# Mutating a nanobody against an LpdD-like chaperone-like protein

The nanobody covered a largely helical surface of an LpdD-like chaperone-like domain-containing protein from Methanosarcinaceae. Charged side chains mingled there with small and hydrophobic ones, beside a patch of strand and loop. The structures and binding effects described here were all predicted, and none of the binders was made or assayed.

Target sequence: MFKTTRKVGRIEIILEAKKLGEDYLLTLTGGKEHVGAVAVGTLDKKSGRASSSVLTLPGHREEQLALDSARRISGATGKTSVVVAGIHVDNIIPEEIKEIISAAEEMVGSFIASCEKSEVTARRSE

Starting nanobody: QVQLQESGGGLVQAGGSLRLSCTTSGLTPSYPRLSWFRQAPGEEREFVGAINRNDGITDYADSVKGRFTISRDNAKNTFYLQMNSLKTEDTAVYYCAAREVRLDGSNSVYYYWGQGTQVTVSS

Structure prediction before any mutation:
């Protein structure tokens, strides 16, 4: 299990991750927690391209944040990922939105780095 | 067959800059991500950063964010690690690696490694 928390102005953003077999389930929440968007990321092993799709209720950046996060995680790890995003802040302003998105992106990056650190097998090139 | 070869290592003073190169061959779509790792004497090999070949998205370890940049030159089949504001703790053997995405659903992660290039940062 991976958990990281970032204070962003007046709210706390929480990223949690667990494995479902070889795949990842993540929640990205803050403020009034809820389910705003659910995204699934995959890597097409034949083309090497990552893609994602999202099921959303109307919201600010939750669907895009979930979509981008799932795509990024699957592109980096090669595993299926599910990202549930739910961040709500009353009377939010554009500056706060930018800060929250930036913090969430950094937190996703830290999760990805932790995956690279914890993976095991190395093989030498001939 | 995947092959990787690092170059550009050397001795540099703290605060200086150095650019490492990783020349690659045999990278099929099943190797969508090139990574840099480093290993100091007596320590485990640690992740430095990576770049996705398809979309160019990069990821970095917290210890190097803002100082190191990964880029690529597709025409030369070469990826770079630009290291700025070097510190003595950056001293290590640097390896590039290609991560295999296996079609068989294996839970093992396979990296194919270069031979490494030494970077020494003196105070």
């Amino acid at each position: 299990m991976f958990k990281t928390t970032r204070k962003v102005g007046r709210i706390e953003i929480i990223l949690e991750a667990k494995k479902l077999g070889e795949d990842y389930l993540l929640t990205l929440t803050g403020g009034k927690e809820h389910v705003g968007a659910v995204a699934v990321g995959t890597l097409d092993k034949k083309s090497g391209r990552a893609s994602s799709s999202v099921l959303t209720l109307p919201g600010h950046r939750e669907e895009q944040l979930a979509l981008d996060s799932a795509r990024r995680i699957s592109g980096a790890t090669g595993k299926t990922s599910v990202v549930v995003a739910g961040i709500h802040v009353d009377n939010i302003i554009p500056e706060e939105i930018k800060e929250i998105i930036s913090a969430a992106e950094e937190m996703v990056g830290s999760f990805i780095a932790s995956c690279e650190k914890s993976e095991v097998t190395a093989r030498r090139s001939e | 067959q995947v092959q990787l070869q690092e170059s550009g290592g050397g001795l540099v003073q703290a605060g200086g800059s150095l650019r490492l190169s990783c020349t690659t061959s045999g990278l099929t779509p099943s190797y969508p991500r090139l990574s840099w790792f480093r290993q100091a004497p007596g320590e485990e090999r640690e992740f430095v950063g990576a770049i996705n070949r398809n979309d160019g998205i990069t990821d970095y370890a917290d210890s190097v964010k803002g100082r190191f940049t990964i880029s690529r030159d597709n025409a030369k089949n070469t990826f770079y690690l630009q290291m700025n504001s070097l510190k003595t703790e950056d001293t290590a053997v640097y390896y590039c690696a290609a991560r295999e995405v296996r079609l068989d659903g294996s839970n093992s992660v396979y990296y194919y490694w270069g031979q490494g290039t030494q970077v020494t940062v003196s105070s």

Residues are numbered sequentially along each chain, not by an antibody convention. Each mutant was built on and compared with the baseline, the best design up to that point.

1. Tyr111Lys changed a CDR3 tyrosine that hydrogen-bonded to target Glu116 and paired its backbone with target Thr121 and Arg123. Carrying this mutation, the binder formed a weaker predicted interaction than the baseline. Lys111 made no lasting contact, and binder Arg45 came close to the like-charged target Arg124. Although lysine might seem a natural partner for glutamate, the tyrosine probably held this stretch of backbone in place better.

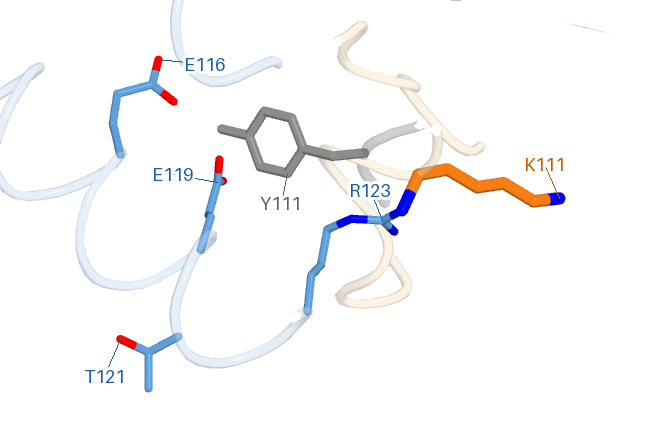
Tyr111Lys beside target Glu116, Thr121 and Arg123, with the old side chain gray, the new one orange and target residues blue. Dashes in these pictures mark polar contacts in a single prediction; some don't hold up in repeat predictions, and the text doesn't count them.

2. Arg33Gly+Asp59Glu+Arg102His altered all three CDRs. Arg33 had packed against target Ala76 and formed a salt bridge with Glu116, Asp59 had paired with target Arg72 and touched Ile112, and Arg102 had grazed target Lys45. This form of the binder was predicted to grip the target far less tightly. No reliable binding orientation emerged. Removing one salt bridge while lengthening the acid in another was a plausible cause, though the mutations could not be judged separately.

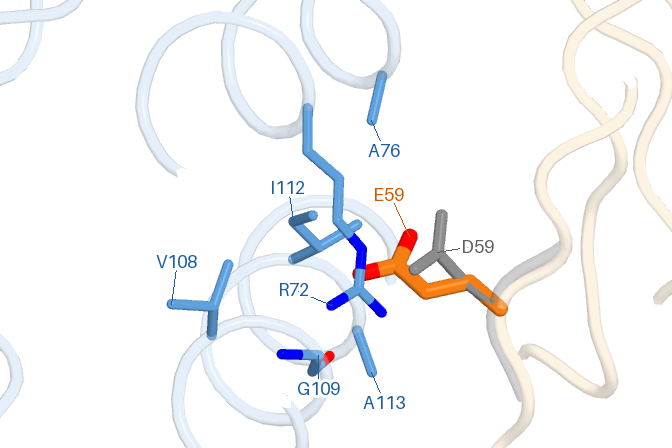
Asp59Glu, laid onto the baseline pose, near target Arg72, Gly109 and Ile112.

3. Ser30Ala+Asn54Ser+Tyr110Lys replaced a CDR1 serine with no steady contact, a CDR2 asparagine hydrogen-bonded to the backbone of target Gly48, and a CDR3 tyrosine resting on target Thr121. The combination was predicted to enhance affinity and became the baseline. The new side chains touched the target lightly at most, but the whole binder shifted. Its Pro29 reached target Lys46, Pro32 moved onto target Leu43, and Arg99 and Tyr111 now engaged target Glu119. The gain may have come from this reseating and could not be assigned to one mutation.

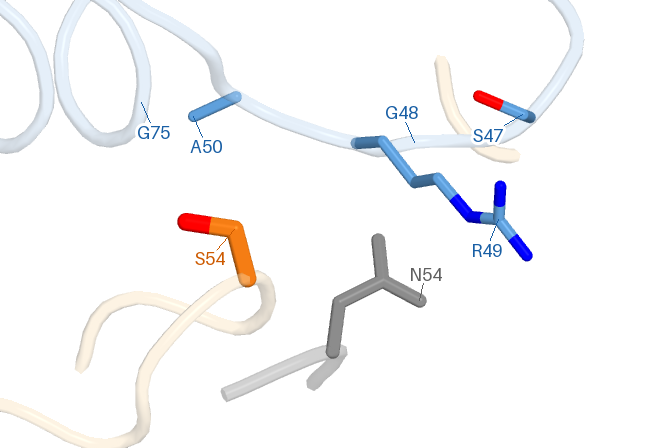
Asn54Ser beside target Gly48, Ala50 and Gly75.

4. Pro29Val+Arg99Tyr changed a CDR1 proline lying against target Lys46, Ser47 and Gly48, and a CDR3 arginine that linked the backbone of target Thr77 to the carboxylate of Glu119. According to the prediction, the binder became much worse at holding the target. It could not be placed with confidence. Tyrosine cannot form arginine's salt bridge, and losing proline may also have loosened CDR1.

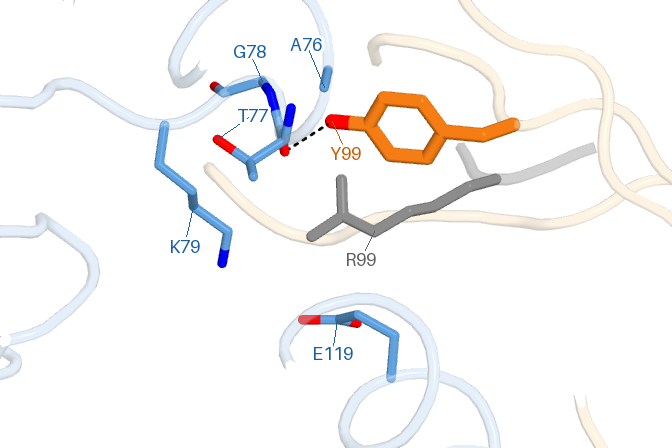
Arg99Tyr near target Thr77 and Glu119.

5. Arg33Met+Asp59Ser neutralized two residues. Arg33 had paired with target Glu116 while packing against Ala76 and Ile112, and Asp59 had paired with target Arg72 beside Gly109. Predicted affinity fell sharply, and the model settled on no dependable complex. Methionine could imitate arginine's nonpolar stem and serine could still hydrogen-bond, so the missing charges were the likeliest explanation.

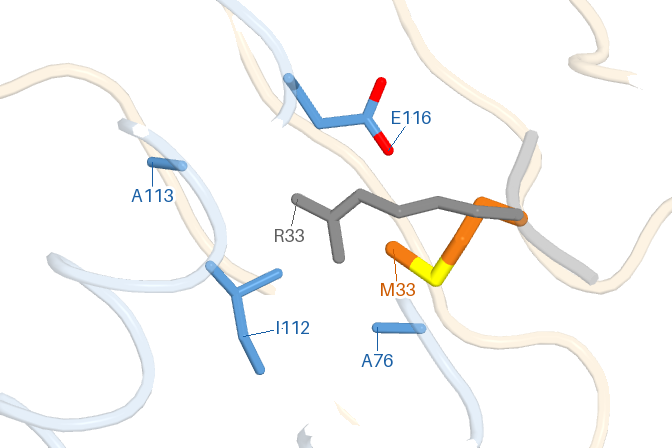
Arg33Met near target Ala76, Ile112 and Glu116.

6. Pro32Ile+Asn52Gly+Ile57Val altered three packing residues. Pro32 in CDR1 had touched target Leu43 and Ala76, while in CDR2 Asn52 had touched Ala76 and Ile57 had rested on target Arg72. The mutant's computed interaction was far weaker than the baseline's, and its orientation was uncertain. Enlarging one side chain and trimming two may have spoiled the fit around the small target alanine.

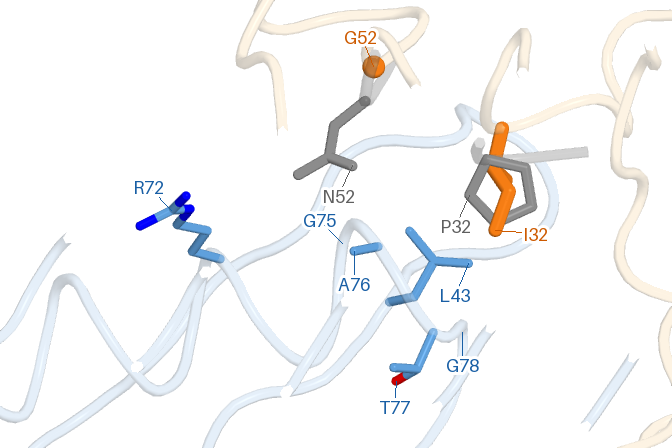
Pro32Ile and Asn52Gly near target Leu43, Arg72 and Ala76.

7. Tyr111Phe removed only the hydroxyl from a residue that packed against target Glu116, Glu119 and Val120 and hydrogen-bonded to Glu119. The phenylalanine form was expected to grip less tightly. Its ring still lay on Glu119 and Val120, but the hydrogen bond and the Glu116 contact were gone. This acidic site apparently favored a ring that could also donate a hydrogen bond.

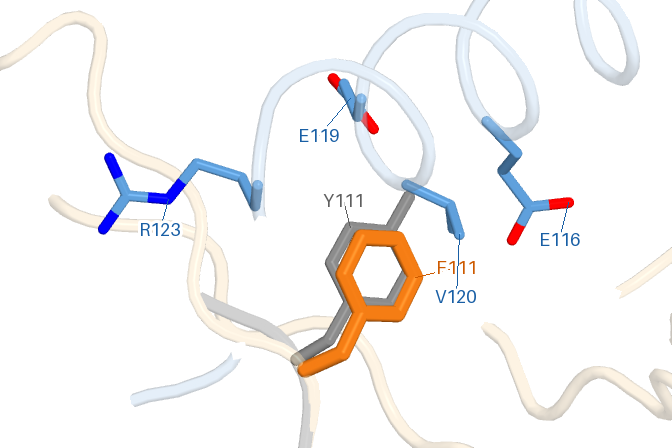
Tyr111Phe beside target Glu116, Glu119 and Val120.

8. Arg33Lys kept the positive charge of the residue that bridged to target Glu116 and packed against Ala76 and Ile112. It was predicted to reduce affinity greatly, and no convincing complex was found. Since this was the only mutation, charge alone seemed insufficient. Arginine's longer reach and flat guanidinium group, which can donate several hydrogen bonds, probably mattered too.

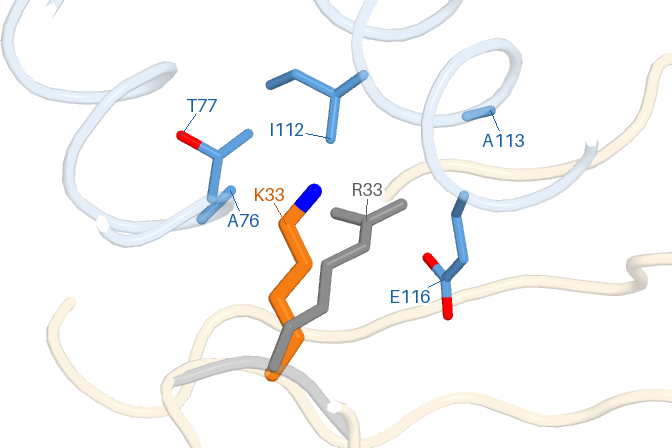
Arg33Lys, laid onto the baseline pose, near target Ala76, Ile112 and Glu116.

9. Asp55Asn+Arg99Lys changed a CDR2 aspartate at the fringe of target Arg72 and the arginine joining target Thr77 and Glu119. The prediction made this binder worse at holding the target. Asn55 had no steady contact, and Lys99 kept the Glu119 salt bridge but lost both packing and hydrogen bonding with Thr77. Lysine seemed able to do only part of arginine's job, although removing the negative charge near Arg72 may have contributed.

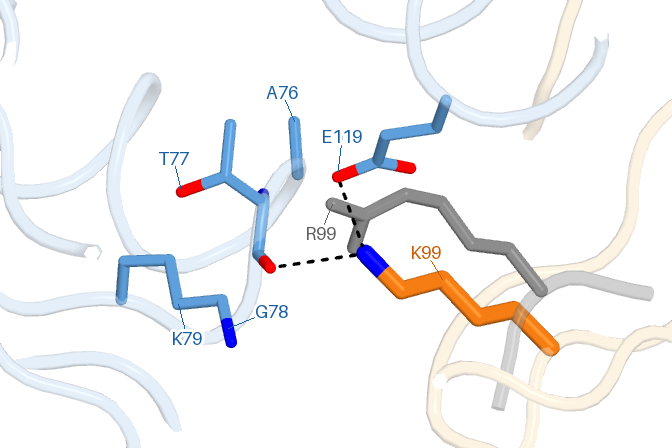
Arg99Lys near target Thr77 and Glu119.

10. Ile57Leu+Leu103Phe+Tyr111Phe replaced the isoleucine on target Arg72, a CDR3 leucine on target Lys45, and the tyrosine hydrogen-bonded to target Glu119. Modelled affinity dropped steeply. Leu57 and Phe103 kept their predecessors' partners, whereas Phe111 packed against target Val120 and Arg123 and no longer engaged Glu119. The decline exceeded that for Tyr111Phe alone, suggesting that at least one other mutation added a cost that the contacts did not clearly reveal.

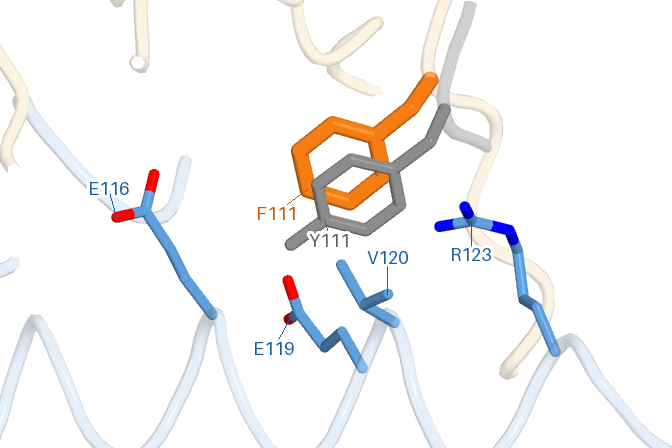
Tyr111Phe near target Glu119, Val120 and Arg123.

11. Asn52Thr changed the CDR2 residue packed against target Ala76. Carrying threonine, the binder formed a stronger predicted interaction, and this mutant became the baseline. Thr52 touched the same alanine, so the contacts did not explain the gain. Its methyl group and branched shape may have suited that small nonpolar spot better than an amide did.

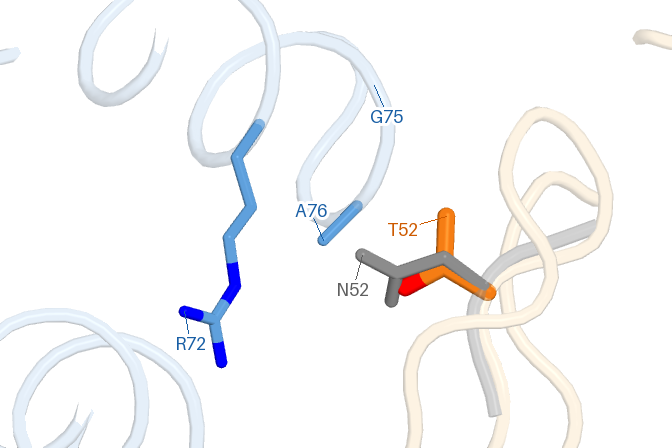
Asn52Thr near target Arg72, Gly75 and Ala76.

12. Leu103Gly+Ser106Pro altered two CDR3 residues, one packed against target Lys45 and the other just brushing target Glu22. This form was predicted to grip more tightly and became the baseline. Both new residues made only glancing contact, and binder Asn107 lost its packing against Glu22. With no contact gained, loop shape was a possible explanation, since glycine permits unusual backbone angles and proline restricts them. Neither mutation was assessed alone.

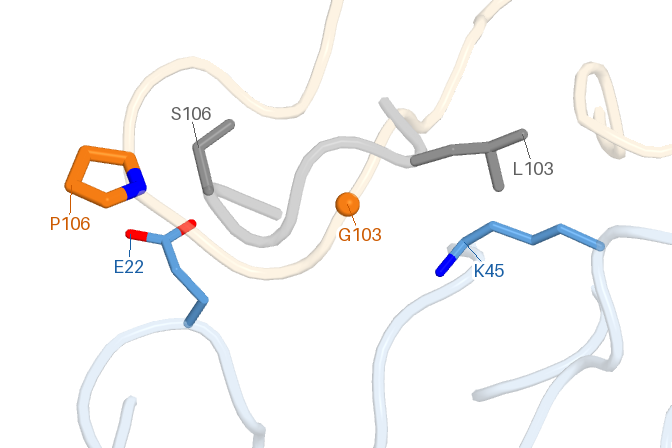
Leu103Gly and Ser106Pro near target Lys45 and Glu22.

13. Ala30Gly+Arg33Lys+Ser35Gly lay wholly in CDR1. Ala30 had grazed target Lys45, Arg33 had packed against target Ala76 and paired with Glu116, and Ser35 had brushed Glu116. The combination was predicted to lower affinity greatly. Lys33 kept the packing and salt bridge this time, while Gly35 lost contact and binder Asp59 no longer touched target Gly109. A surviving salt bridge apparently did not make lysine equivalent to arginine, though two new glycines could also have made the loop too flexible.

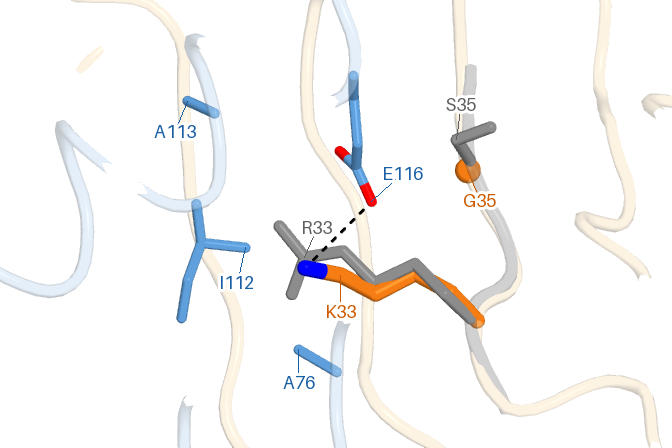
Arg33Lys and Ser35Gly near target Ala76 and Glu116.

14. Ile57Thr+Gly103Leu+Pro106Leu replaced the isoleucine packed against target Arg72 and the two CDR3 residues skimming target Lys45 and Glu22. According to the prediction, the binder held the target far less well. Thr57 scarcely reached Arg72, and Leu106 had no stable partner. Leu103 packed against Lys45 again and binder Ser35 hydrogen-bonded to target Glu116, but these gains did not compensate. The cost probably lay in reduced packing on Arg72, an altered CDR3 shape, or both.

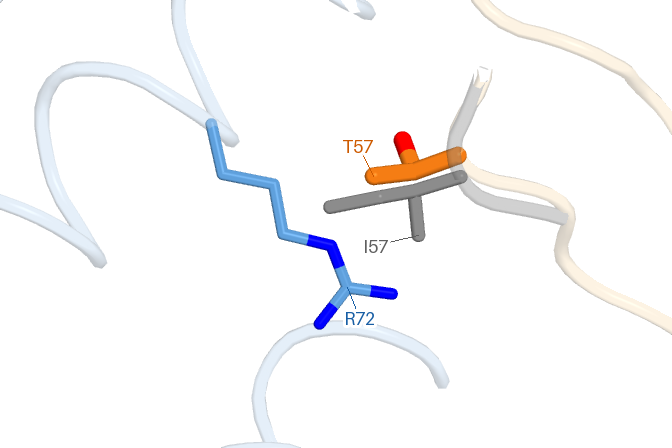
Ile57Thr beside target Arg72.

15. Ala30Glu placed a negative charge at a CDR1 position that had only grazed target Lys45. Predicted affinity stayed about where it was, and the baseline was retained. Glu30 likewise grazed the lysine and formed no salt bridge. At this edge of the interface, an opposite charge nearby seemed to offer little.

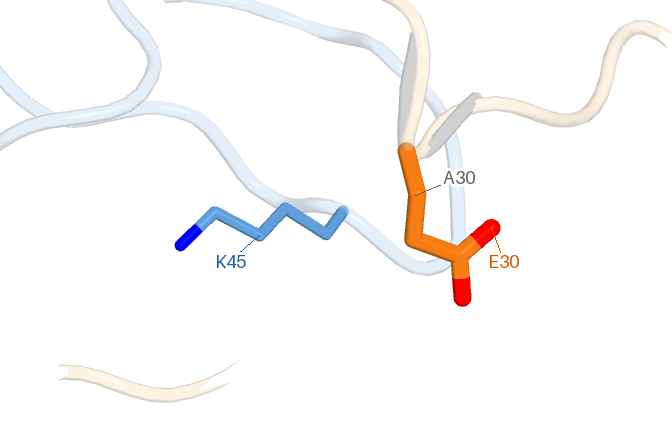
Ala30Glu beside target Lys45.

The best design was mutant 12, which carried Ser30Ala+Asn52Thr+Asn54Ser+Leu103Gly+Ser106Pro+Tyr110Lys. Its interface was modelled with confidence, and its predicted binding was far better than that of the starting nanobody.

Final nanobody: QVQLQESGGGLVQAGGSLRLSCTTSGLTPAYPRLSWFRQAPGEEREFVGAITRSDGITDYADSVKGRFTISRDNAKNTFYLQMNSLKTEDTAVYYCAAREVRGDGPNSVKYYWGQGTQVTVSS

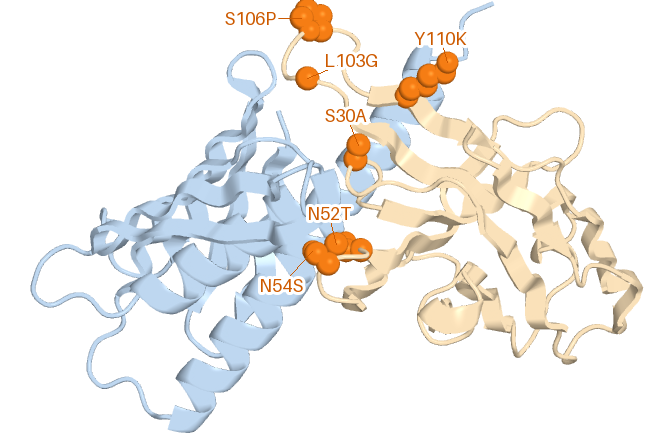
The final complex, with the target pale blue, the binder pale orange and the side chains that differ from the start shown as orange spheres.

The predictions favored a binder that met the target's two helical glutamates with arginines: Arg33 for Glu116, and Arg99 for Glu119 and the backbone of Thr77. At position 111 they favored tyrosine, whose ring packed against target Val120 while its hydroxyl bonded to Glu119. Target Arg72 was met by the acidic Asp59 and the hydrophobic Ile57, although neither was varied alone. Compact Thr52 suited target Ala76. In the final model, binder Pro29 and Pro32 covered the strand and loop patch, Asp104 paired with target Lys45, and framework Phe37, Phe47 and Trp113 added packing around target Ala113, Glu116 and Val120.

The gains came from around these anchors, including Gly103 and Pro106 as a pair in CDR3, while position 30 tolerated either alanine or glutamate. The predictions argued against replacing either anchoring arginine, even with lysine, against removing the hydroxyl of Tyr111, and against assuming that an extra contact or a nearby opposite charge would improve binding.